Researcher: The target is formylmethanofuran dehydrogenase subunit E from Clostridia, with this sequence: MTDWEKVIAFHGHPCCLLAIGYRATRVALEKLGAGSPGHDLVAVVENRTCAADAVQVMSGCTFGKRNFVYRDNGKYVFTFACMGEQQALRVSLKAGVLSREGDGFVTLMEKVANGLATEEEREEFYHRQEPLMKYILEGPVEEIFEMQVVNLEKSLPELRLQMVTCSRCGEEMMKDHAFFQEGRPVCKDCSA

The starting minibinder is: SERALYRLAQMLLRRYRRRLRRARRRFRAGRISSREAIREAIAVMNHTMMLYKYVKFESPRVGRRIKRRAFRLYRAAKRLAKEAAA

The predicted pose of the binder on its target:
Amino acid sequence: MTDWEKVIAFHGHPCCLLAIGYRATRVALEKLGAGSPGHDLVAVVENRTCAADAVQVMSGCTFGKRNFVYRDNGKYVFTFACMGEQQALRVSLKAGVLSREGDGFVTLMEKVANGLATEEEREEFYHRQEPLMKYILEGPVEEIFEMQVVNLEKSLPELRLQMVTCSRCGEEMMKDHAFFQEGRPVCKDCSA
Amino acid sequence: SERALYRLAQMLLRRYRRRLRRARRRFRAGRISSREAIREAIAVMNHTMMLYKYVKFESPRVGRRIKRRAFRLYRAAKRLAKEAAA
């Protein structure tokens, strides 16, 4: 399977947001000269959409490896660096790309994603998404993304795995996540 | 390749069908709400059509091979959405 097909298989369907994350990661890896995805990389994503799945598959940076960092800024921005290097490549989606096939596409996509689209609106979405996805996958990089060399200030914190038991529910939790009430450990859910 | 594309399409169509069957079974058993059943049905409709259009565009030959199965699944999902909305 091609890398794009692996991304589709992981995510469960093709879409233009998935294509954005795929293409952004592919071009970043090429620029960084990273021949082996996922081993020595850090990825920072600024959105929680289909694009984030593509970044994880393409880069090998994952939530569980702690080298996939989410910043809740609501931007189609993806920053990649080799582990231990301060210079990073910031890849951002250019304004207007999602409206390339005309105004209202983003509204339409939102309606479809939330199950609020009419049958006519769904058919329009399918028709408009396919050429946009092809453009994102194959079009000129400079029309789709801005790329900047930046400094990545983030370092990974030490992994802390020591456990304590919640005095209210009896479930174990990582010690540094415990709240203390009357000198006893309490989990977040029980502390409310 | 067309062989890999066909295999991907068949795998995903099986996944969508399982999702639809589960939603229908759970809805008819009263284990999920009308709203949840409609949401599941619409998701299957959308994913099936997105997959079909992508596959057809990448390879008209593979598109023709999966067309009947994809449209049957799409219509089955549409029927569940209508059933749950009644």

Modeller: All structures and binding outcomes here are computed predictions, not measurements.

Researcher: What does changing the binder's Leu12 to Arg and Tyr54 to Phe do to binding?

Modeller: It greatly weakens predicted binding, so the starting design remains the incumbent, our best so far. There, Leu12 in helix 1 rests on target Gly12, while Tyr54 in helix 2 nestles among target Trp4, Ile8, Pro14 and Met133 and hydrogen-bonds to that tryptophan. The mutant cannot be placed reliably on the target. Either the new charge or the missing hydroxyl could be responsible.

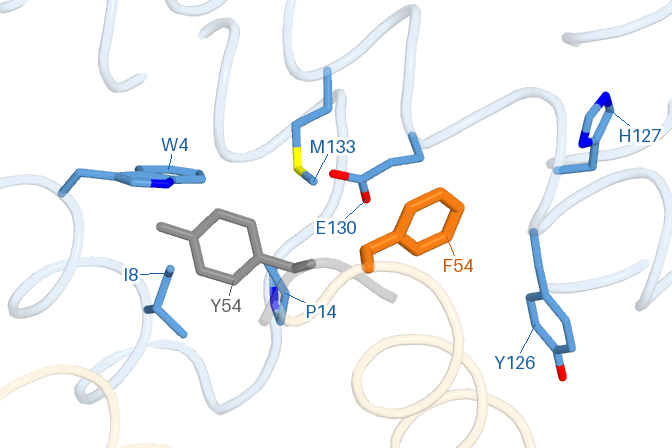
Tyr54 to Phe, laid onto the earlier pose near target Trp4, Ile8, Pro14 and Met133, with the old side chain gray, the new one orange and target residues blue. In every panel, a dashed line is a polar contact in that particular model; the discussion ignores those that don't recur across predictions.

Researcher: Is the Leu5 to Ile mutant predicted to bind more strongly?

Modeller: No, it appears comparable, and the incumbent stays. Both side chains only graze target Glu5 from helix 1, so moving the branch point probably matters little.

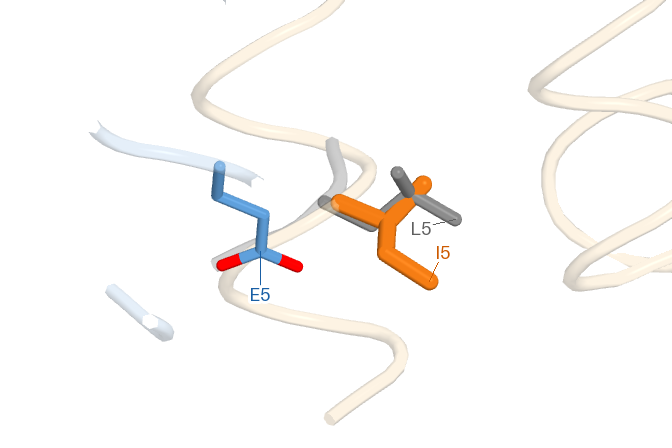
Leu5 to Ile beside target Glu5.

Researcher: What about Lys78 to Arg in the binder? Is it worth it?

Modeller: Probably not; binding is predicted to fall steeply. Lys78, in helix 3, forms a salt bridge with target Glu119, and it stays. Arginine preserves the charge, yet gives no dependable binding arrangement. Its broader tip may fit poorly, but the contacts don't explain so large a loss.

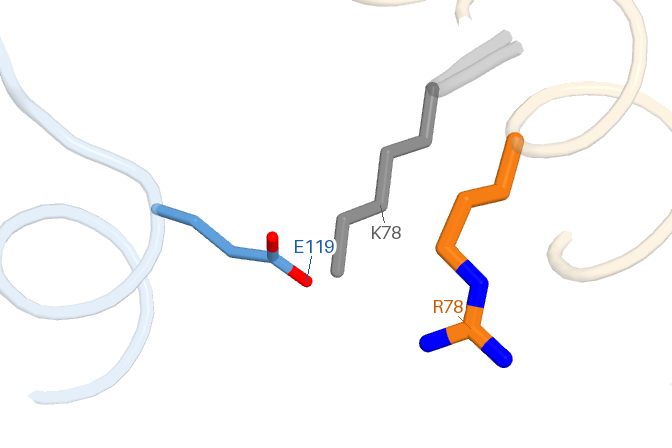
Lys78 to Arg beside target Glu119.

Researcher: Is Tyr16 to Thr, together with Ile42 to Ser, deleterious to binding?

Modeller: Yes, severely so in the prediction, and neither is kept. The binder's Tyr16 reaches from helix 1 to hydrogen-bond with the backbone of target Gly12, while its Ile42, in helix 2, brushes target Gly115. The mutant's position is uncertain. Threonine is probably too short to make that bond, though the two replacements can't be judged separately.

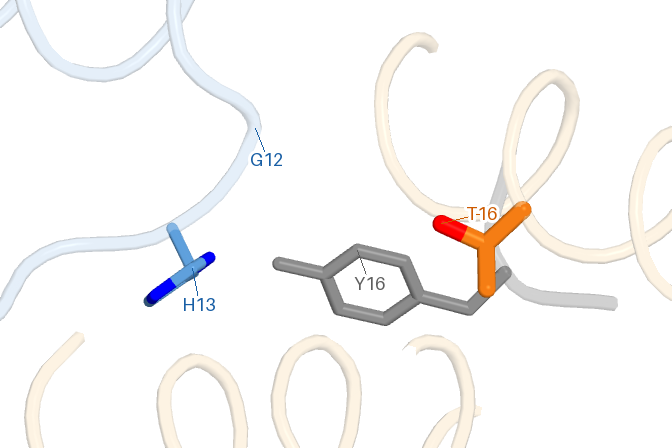
Tyr16 to Thr near target Gly12 and His13.

Researcher: Compared with the incumbent, does Ile42 to Leu plus Asn46 to Asp improve binding?

Modeller: Yes, predicted binding improves, and this becomes the incumbent. Leu42 settles against target Gly115 and Arg122, where isoleucine made little contact. One turn along helix 2, Asp46 keeps asparagine's hydrogen bond to target Tyr126 and adds packing against target Val112 and a salt bridge to target Arg122. An acid suits that positive neighbour, but either replacement could supply the gain.

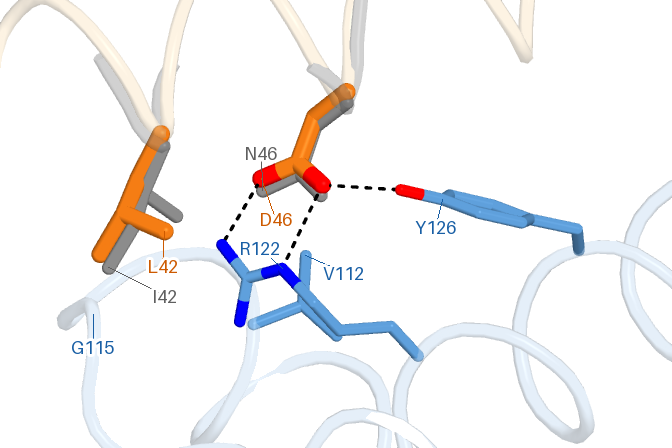
Asn46 to Asp and Ile42 to Leu among target Val112, Gly115, Arg122 and Tyr126.

Researcher: What does Phe57 to Ser do?

Modeller: It strengthens predicted binding and is carried forward. Phe57, in helix 2, lies against target Glu130 and Lys134, and serine hydrogen-bonds to both. A small polar group seems to suit this charged patch better than a greasy ring. The gain comes despite lost hydrogen bonds from binder Arg15 to the target's Ala9 backbone and from binder Tyr54 to target Trp4.

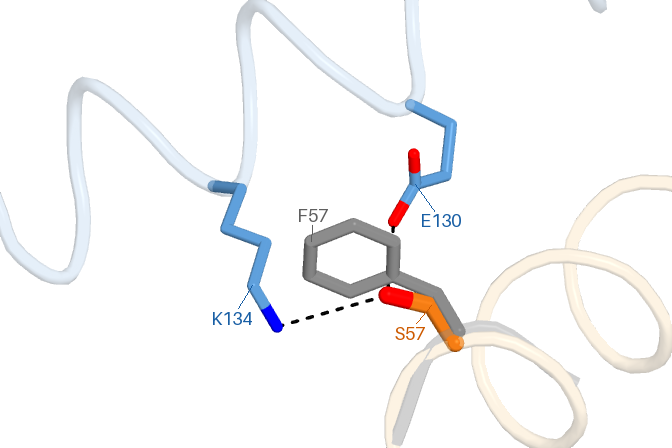
Phe57 to Ser beside target Glu130 and Lys134.

Researcher: Is the Arg3 to Glu mutant expected to bind more strongly?

Modeller: No, it looks about the same, so Arg3 stays. Neither residue at this helix 1 position has a lasting contact with the target, which probably explains why reversing the charge is tolerated.

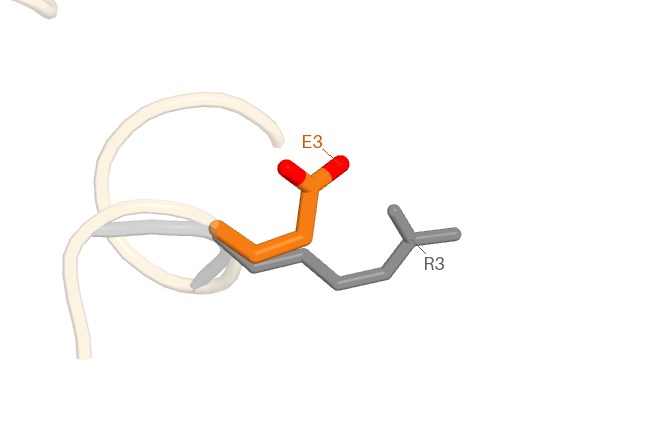
Arg3 to Glu, with no target residue near enough to draw.

Researcher: Would Leu12 to Pro with Arg15 to Glu be worthwhile?

Modeller: Probably not; a large drop in binding is predicted, and the incumbent stands. Proline only skims target Gly12, where leucine sits snugly, and glutamate loses arginine's light touch on target Ala9 and Gly12. Other helix 1 contacts with target Met1 and Ala9 also go. Proline lacks the backbone hydrogen a helix needs and may distort this one, though the charge reversal could contribute.

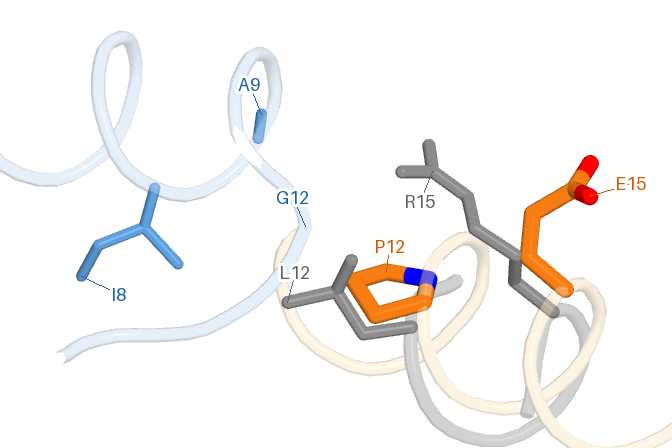
Leu12 to Pro and Arg15 to Glu near target Ile8, Ala9 and Gly12.

Researcher: Is Lys53 to Ile with Tyr74 to Asn harmful to binding?

Modeller: No, the pair is predicted to be neutral and isn't adopted. In helix 2, Ile53 keeps lysine's contact with target Tyr126 and adds target Glu130. In helix 3, the shorter Asn74 loses its predecessor's contact with that same tyrosine. With other contacts shifting too, gains and losses may cancel.

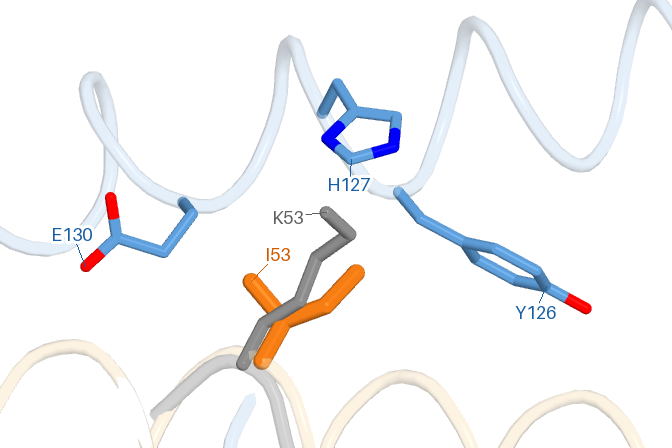
Lys53 to Ile near target Tyr126, His127 and Glu130.

Researcher: Against the incumbent, does the Leu5 to Met version bind better?

Modeller: No, predicted binding is on a par, and Leu5 remains. Like leucine and isoleucine, methionine hardly reaches target Glu5, suggesting a peripheral position where these hydrophobic side chains are interchangeable.

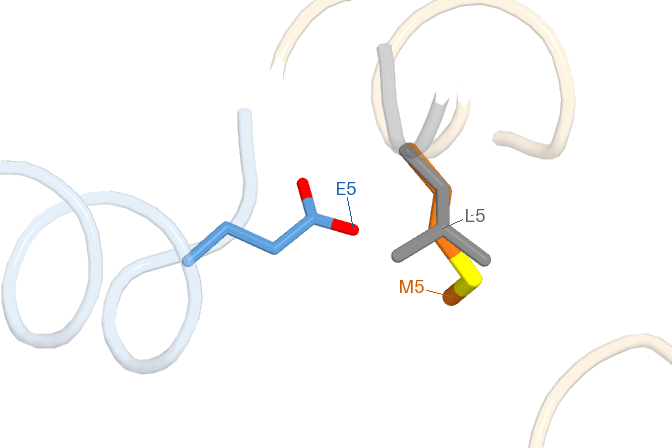
Leu5 to Met beside target Glu5.

Researcher: What do Met50 to Leu and Leu51 to Trp do together?

Modeller: They weaken predicted binding and are set aside. Both helix 2 positions gain contacts: Leu50 keeps target Phe125 and adds target Tyr126, while Trp51 presses on target Ile8 and Pro14, where leucine only brushed the proline. However, binder Leu8 loses target Ile8, and binder Met11 loses target Ala9. The bulky tryptophan may crowd helix 1 away, though its effect isn't isolated.

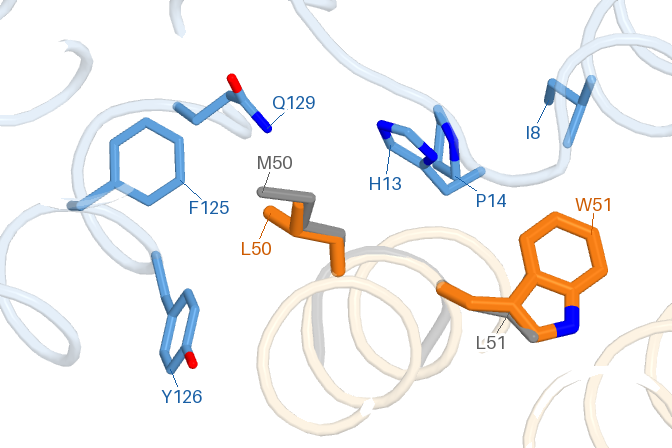
Met50 to Leu and Leu51 to Trp near target Ile8, Pro14, Phe125 and Tyr126.

Researcher: Is the mutant with Met11 to Glu and Ala81 to Leu predicted to bind more strongly?

Modeller: No, it appears comparable, and neither is kept. Glu11 gives up methionine's packing against target Ala9, while position 81, in helix 3, makes no persistent target contact either way. Binder Arg15 regains its bond to the target's Ala9 backbone, which may compensate.

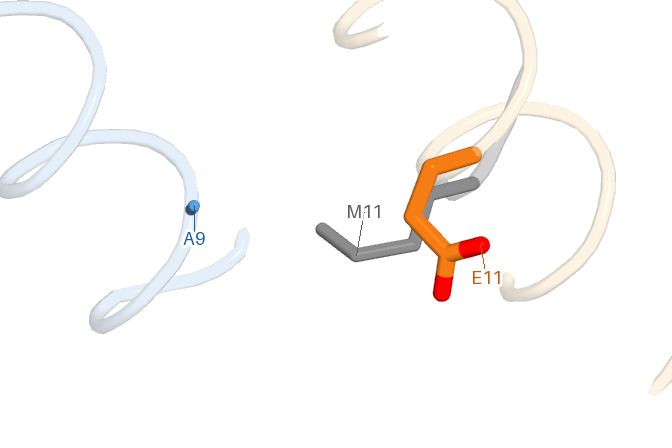
Met11 to Glu beside target Ala9.

Researcher: How about Asp46 to Phe? Is that worth making?

Modeller: Probably not; binding is predicted to fall sharply, so Asp46 stays. The ring finds packing against target His13, Phe125 and Tyr126, but forfeits the salt bridge to target Arg122, the hydrogen bond to target Tyr126 and the contact with target Val112. Aromatic packing seems a poor substitute for those polar interactions.

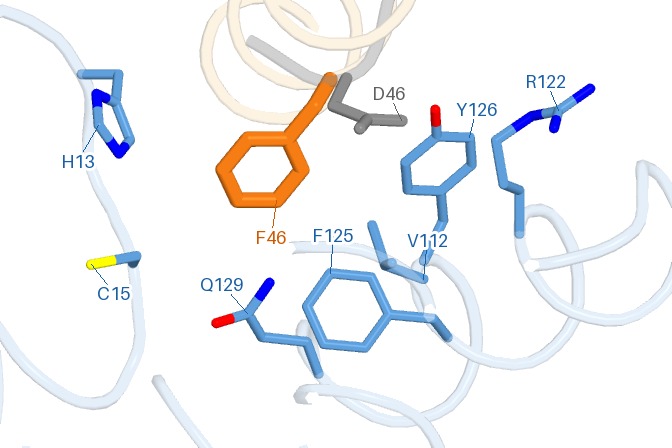
Asp46 to Phe among target His13, Val112, Arg122, Phe125 and Tyr126.

Researcher: Is Ala4 to Ser deleterious?

Modeller: No, it is predicted to be advantageous, and it joins the incumbent. Near the start of helix 1, serine keeps alanine's contact with target Met1 and adds a hydrogen bond to target Glu5, plausibly anchoring this end with little extra bulk. The hydrogen bonds from binder Arg15 and Tyr54 also return, although binder Ser57 loses its bond to target Lys134.

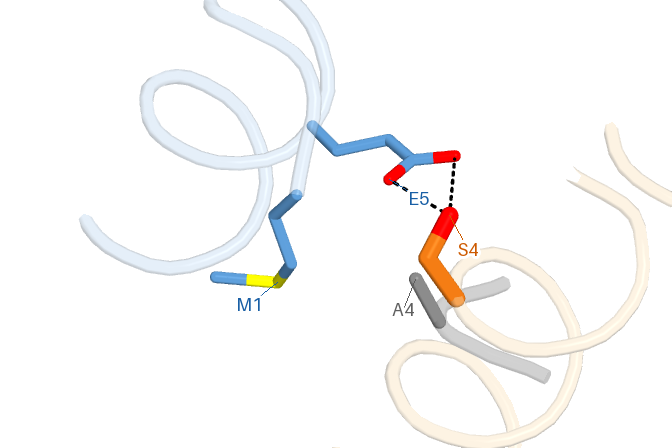
Ala4 to Ser beside target Met1 and Glu5.

Researcher: Compared with that incumbent, does Leu8 to Tyr with Tyr54 to Phe improve binding?

Modeller: No, predicted binding declines greatly, and both are dropped. Binder Leu8, in helix 1, fits against target Glu5, Ile8 and Ala9. Tyrosine reaches target Met1 and bonds to the target's Glu5 backbone but leaves its Ala9, while binder Ser4 and Met11 lose their contacts, suggesting the ring is too large. Phe54 retains the packing but cannot hydrogen-bond to target Trp4. Both mutants carrying Phe54 fare badly, yet it never appears alone, and the Ser57 mutant improved without that bond, so blame remains uncertain.

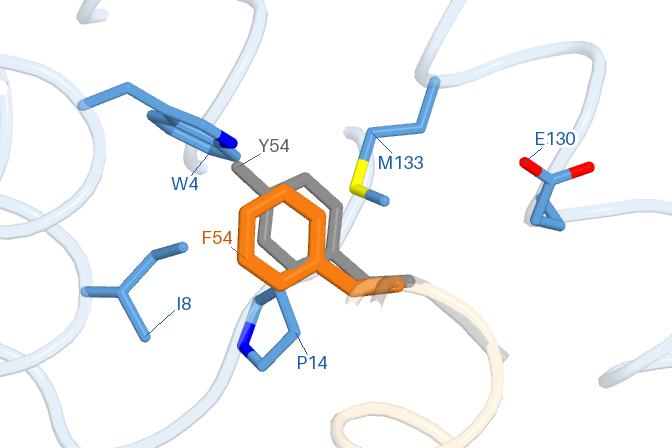
Tyr54 to Phe among target Trp4, Ile8, Pro14 and Met133.

Researcher: What does Met49 to Trp do to binding?

Modeller: It weakens predicted binding, so Met49 stays. Both side chains lean on target Tyr126 from helix 2. Binder Lys53 gains a salt bridge to target Glu130, but binder Leu51 and Ser57 lose their packing against target Pro14 and Glu130, respectively. The larger ring may shift how the helix sits.

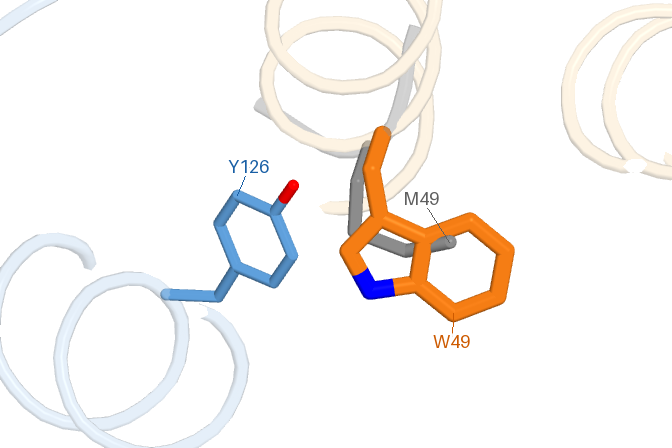
Met49 to Trp beside target Tyr126.

Researcher: Is the Leu8 to Lys mutant predicted to bind more strongly?

Modeller: No, it appears to bind far more weakly and is not kept. No trustworthy arrangement of the complex emerges. Although target Glu5 offers an opposite charge, leucine also covers the nonpolar target Ile8 and Ala9, where burying a lysine would probably be costly.

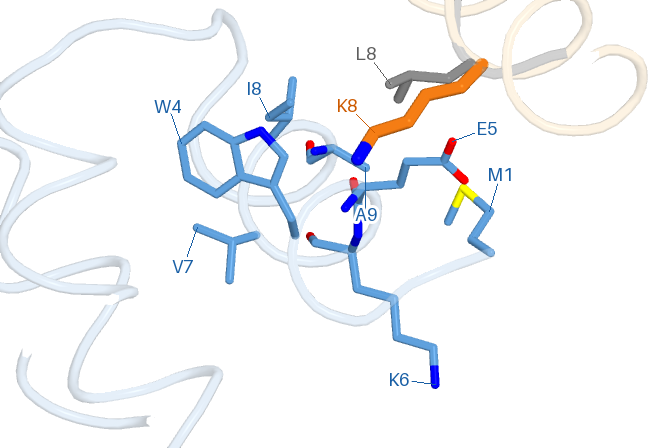
Leu8 to Lys, laid onto the earlier pose near target Glu5, Ile8 and Ala9.

Researcher: Which design is best overall?

Modeller: The one carrying Ala4 to Ser, Ile42 to Leu, Asn46 to Asp and Phe57 to Ser. It is predicted to bind far better than the start, with a confidently modelled interface.

Its sequence is: SERSLYRLAQMLLRRYRRRLRRARRRFRAGRISSREAIREALAVMDHTMMLYKYVKSESPRVGRRIKRRAFRLYRAAKRLAKEAAA

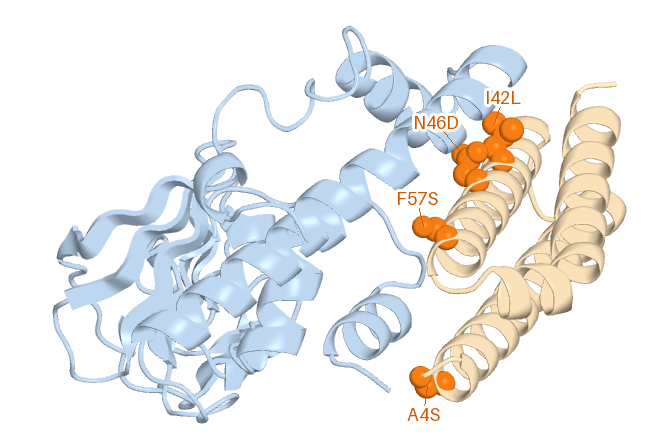
The whole final complex, with the target pale blue, the binder pale orange and side chains that differ from the start as orange spheres.

Researcher: What does this target want from a binder?

Modeller: On helix 1, the predictions favor a small hydrogen-bonding residue at position 4 for target Glu5, and a compact hydrophobic leucine at 8 against target Ile8 and Ala9. The best design also keeps Leu12, Arg15 and Tyr16 along target Ala9 and Gly12, though these change only in pairs of replacements.

On helix 2, they favor Leu42 and an acidic Asp46 near target Arg122 and Tyr126, although the final model shows the aspartate's hydrogen bond without its salt bridge. Met49, Met50 and Leu51 supply moderate hydrophobic bulk against target Tyr126, Phe125 and Pro14, and the unvaried binder His47 bonds to target His13. Binder Tyr54 covers the nonpolar patch around target Trp4, while a small polar residue at 57 suits target Glu130. On helix 3, lysine is preferred to arginine at 78, opposite target Glu119.

The predictions disfavor lysine at binder position 8 and large rings at 46 or 49. Less certainly, they argue against Tyr8, Trp51, Phe54, and arginine or proline at 12. Extra contacts at one position seem to help little when neighbouring positions lose theirs.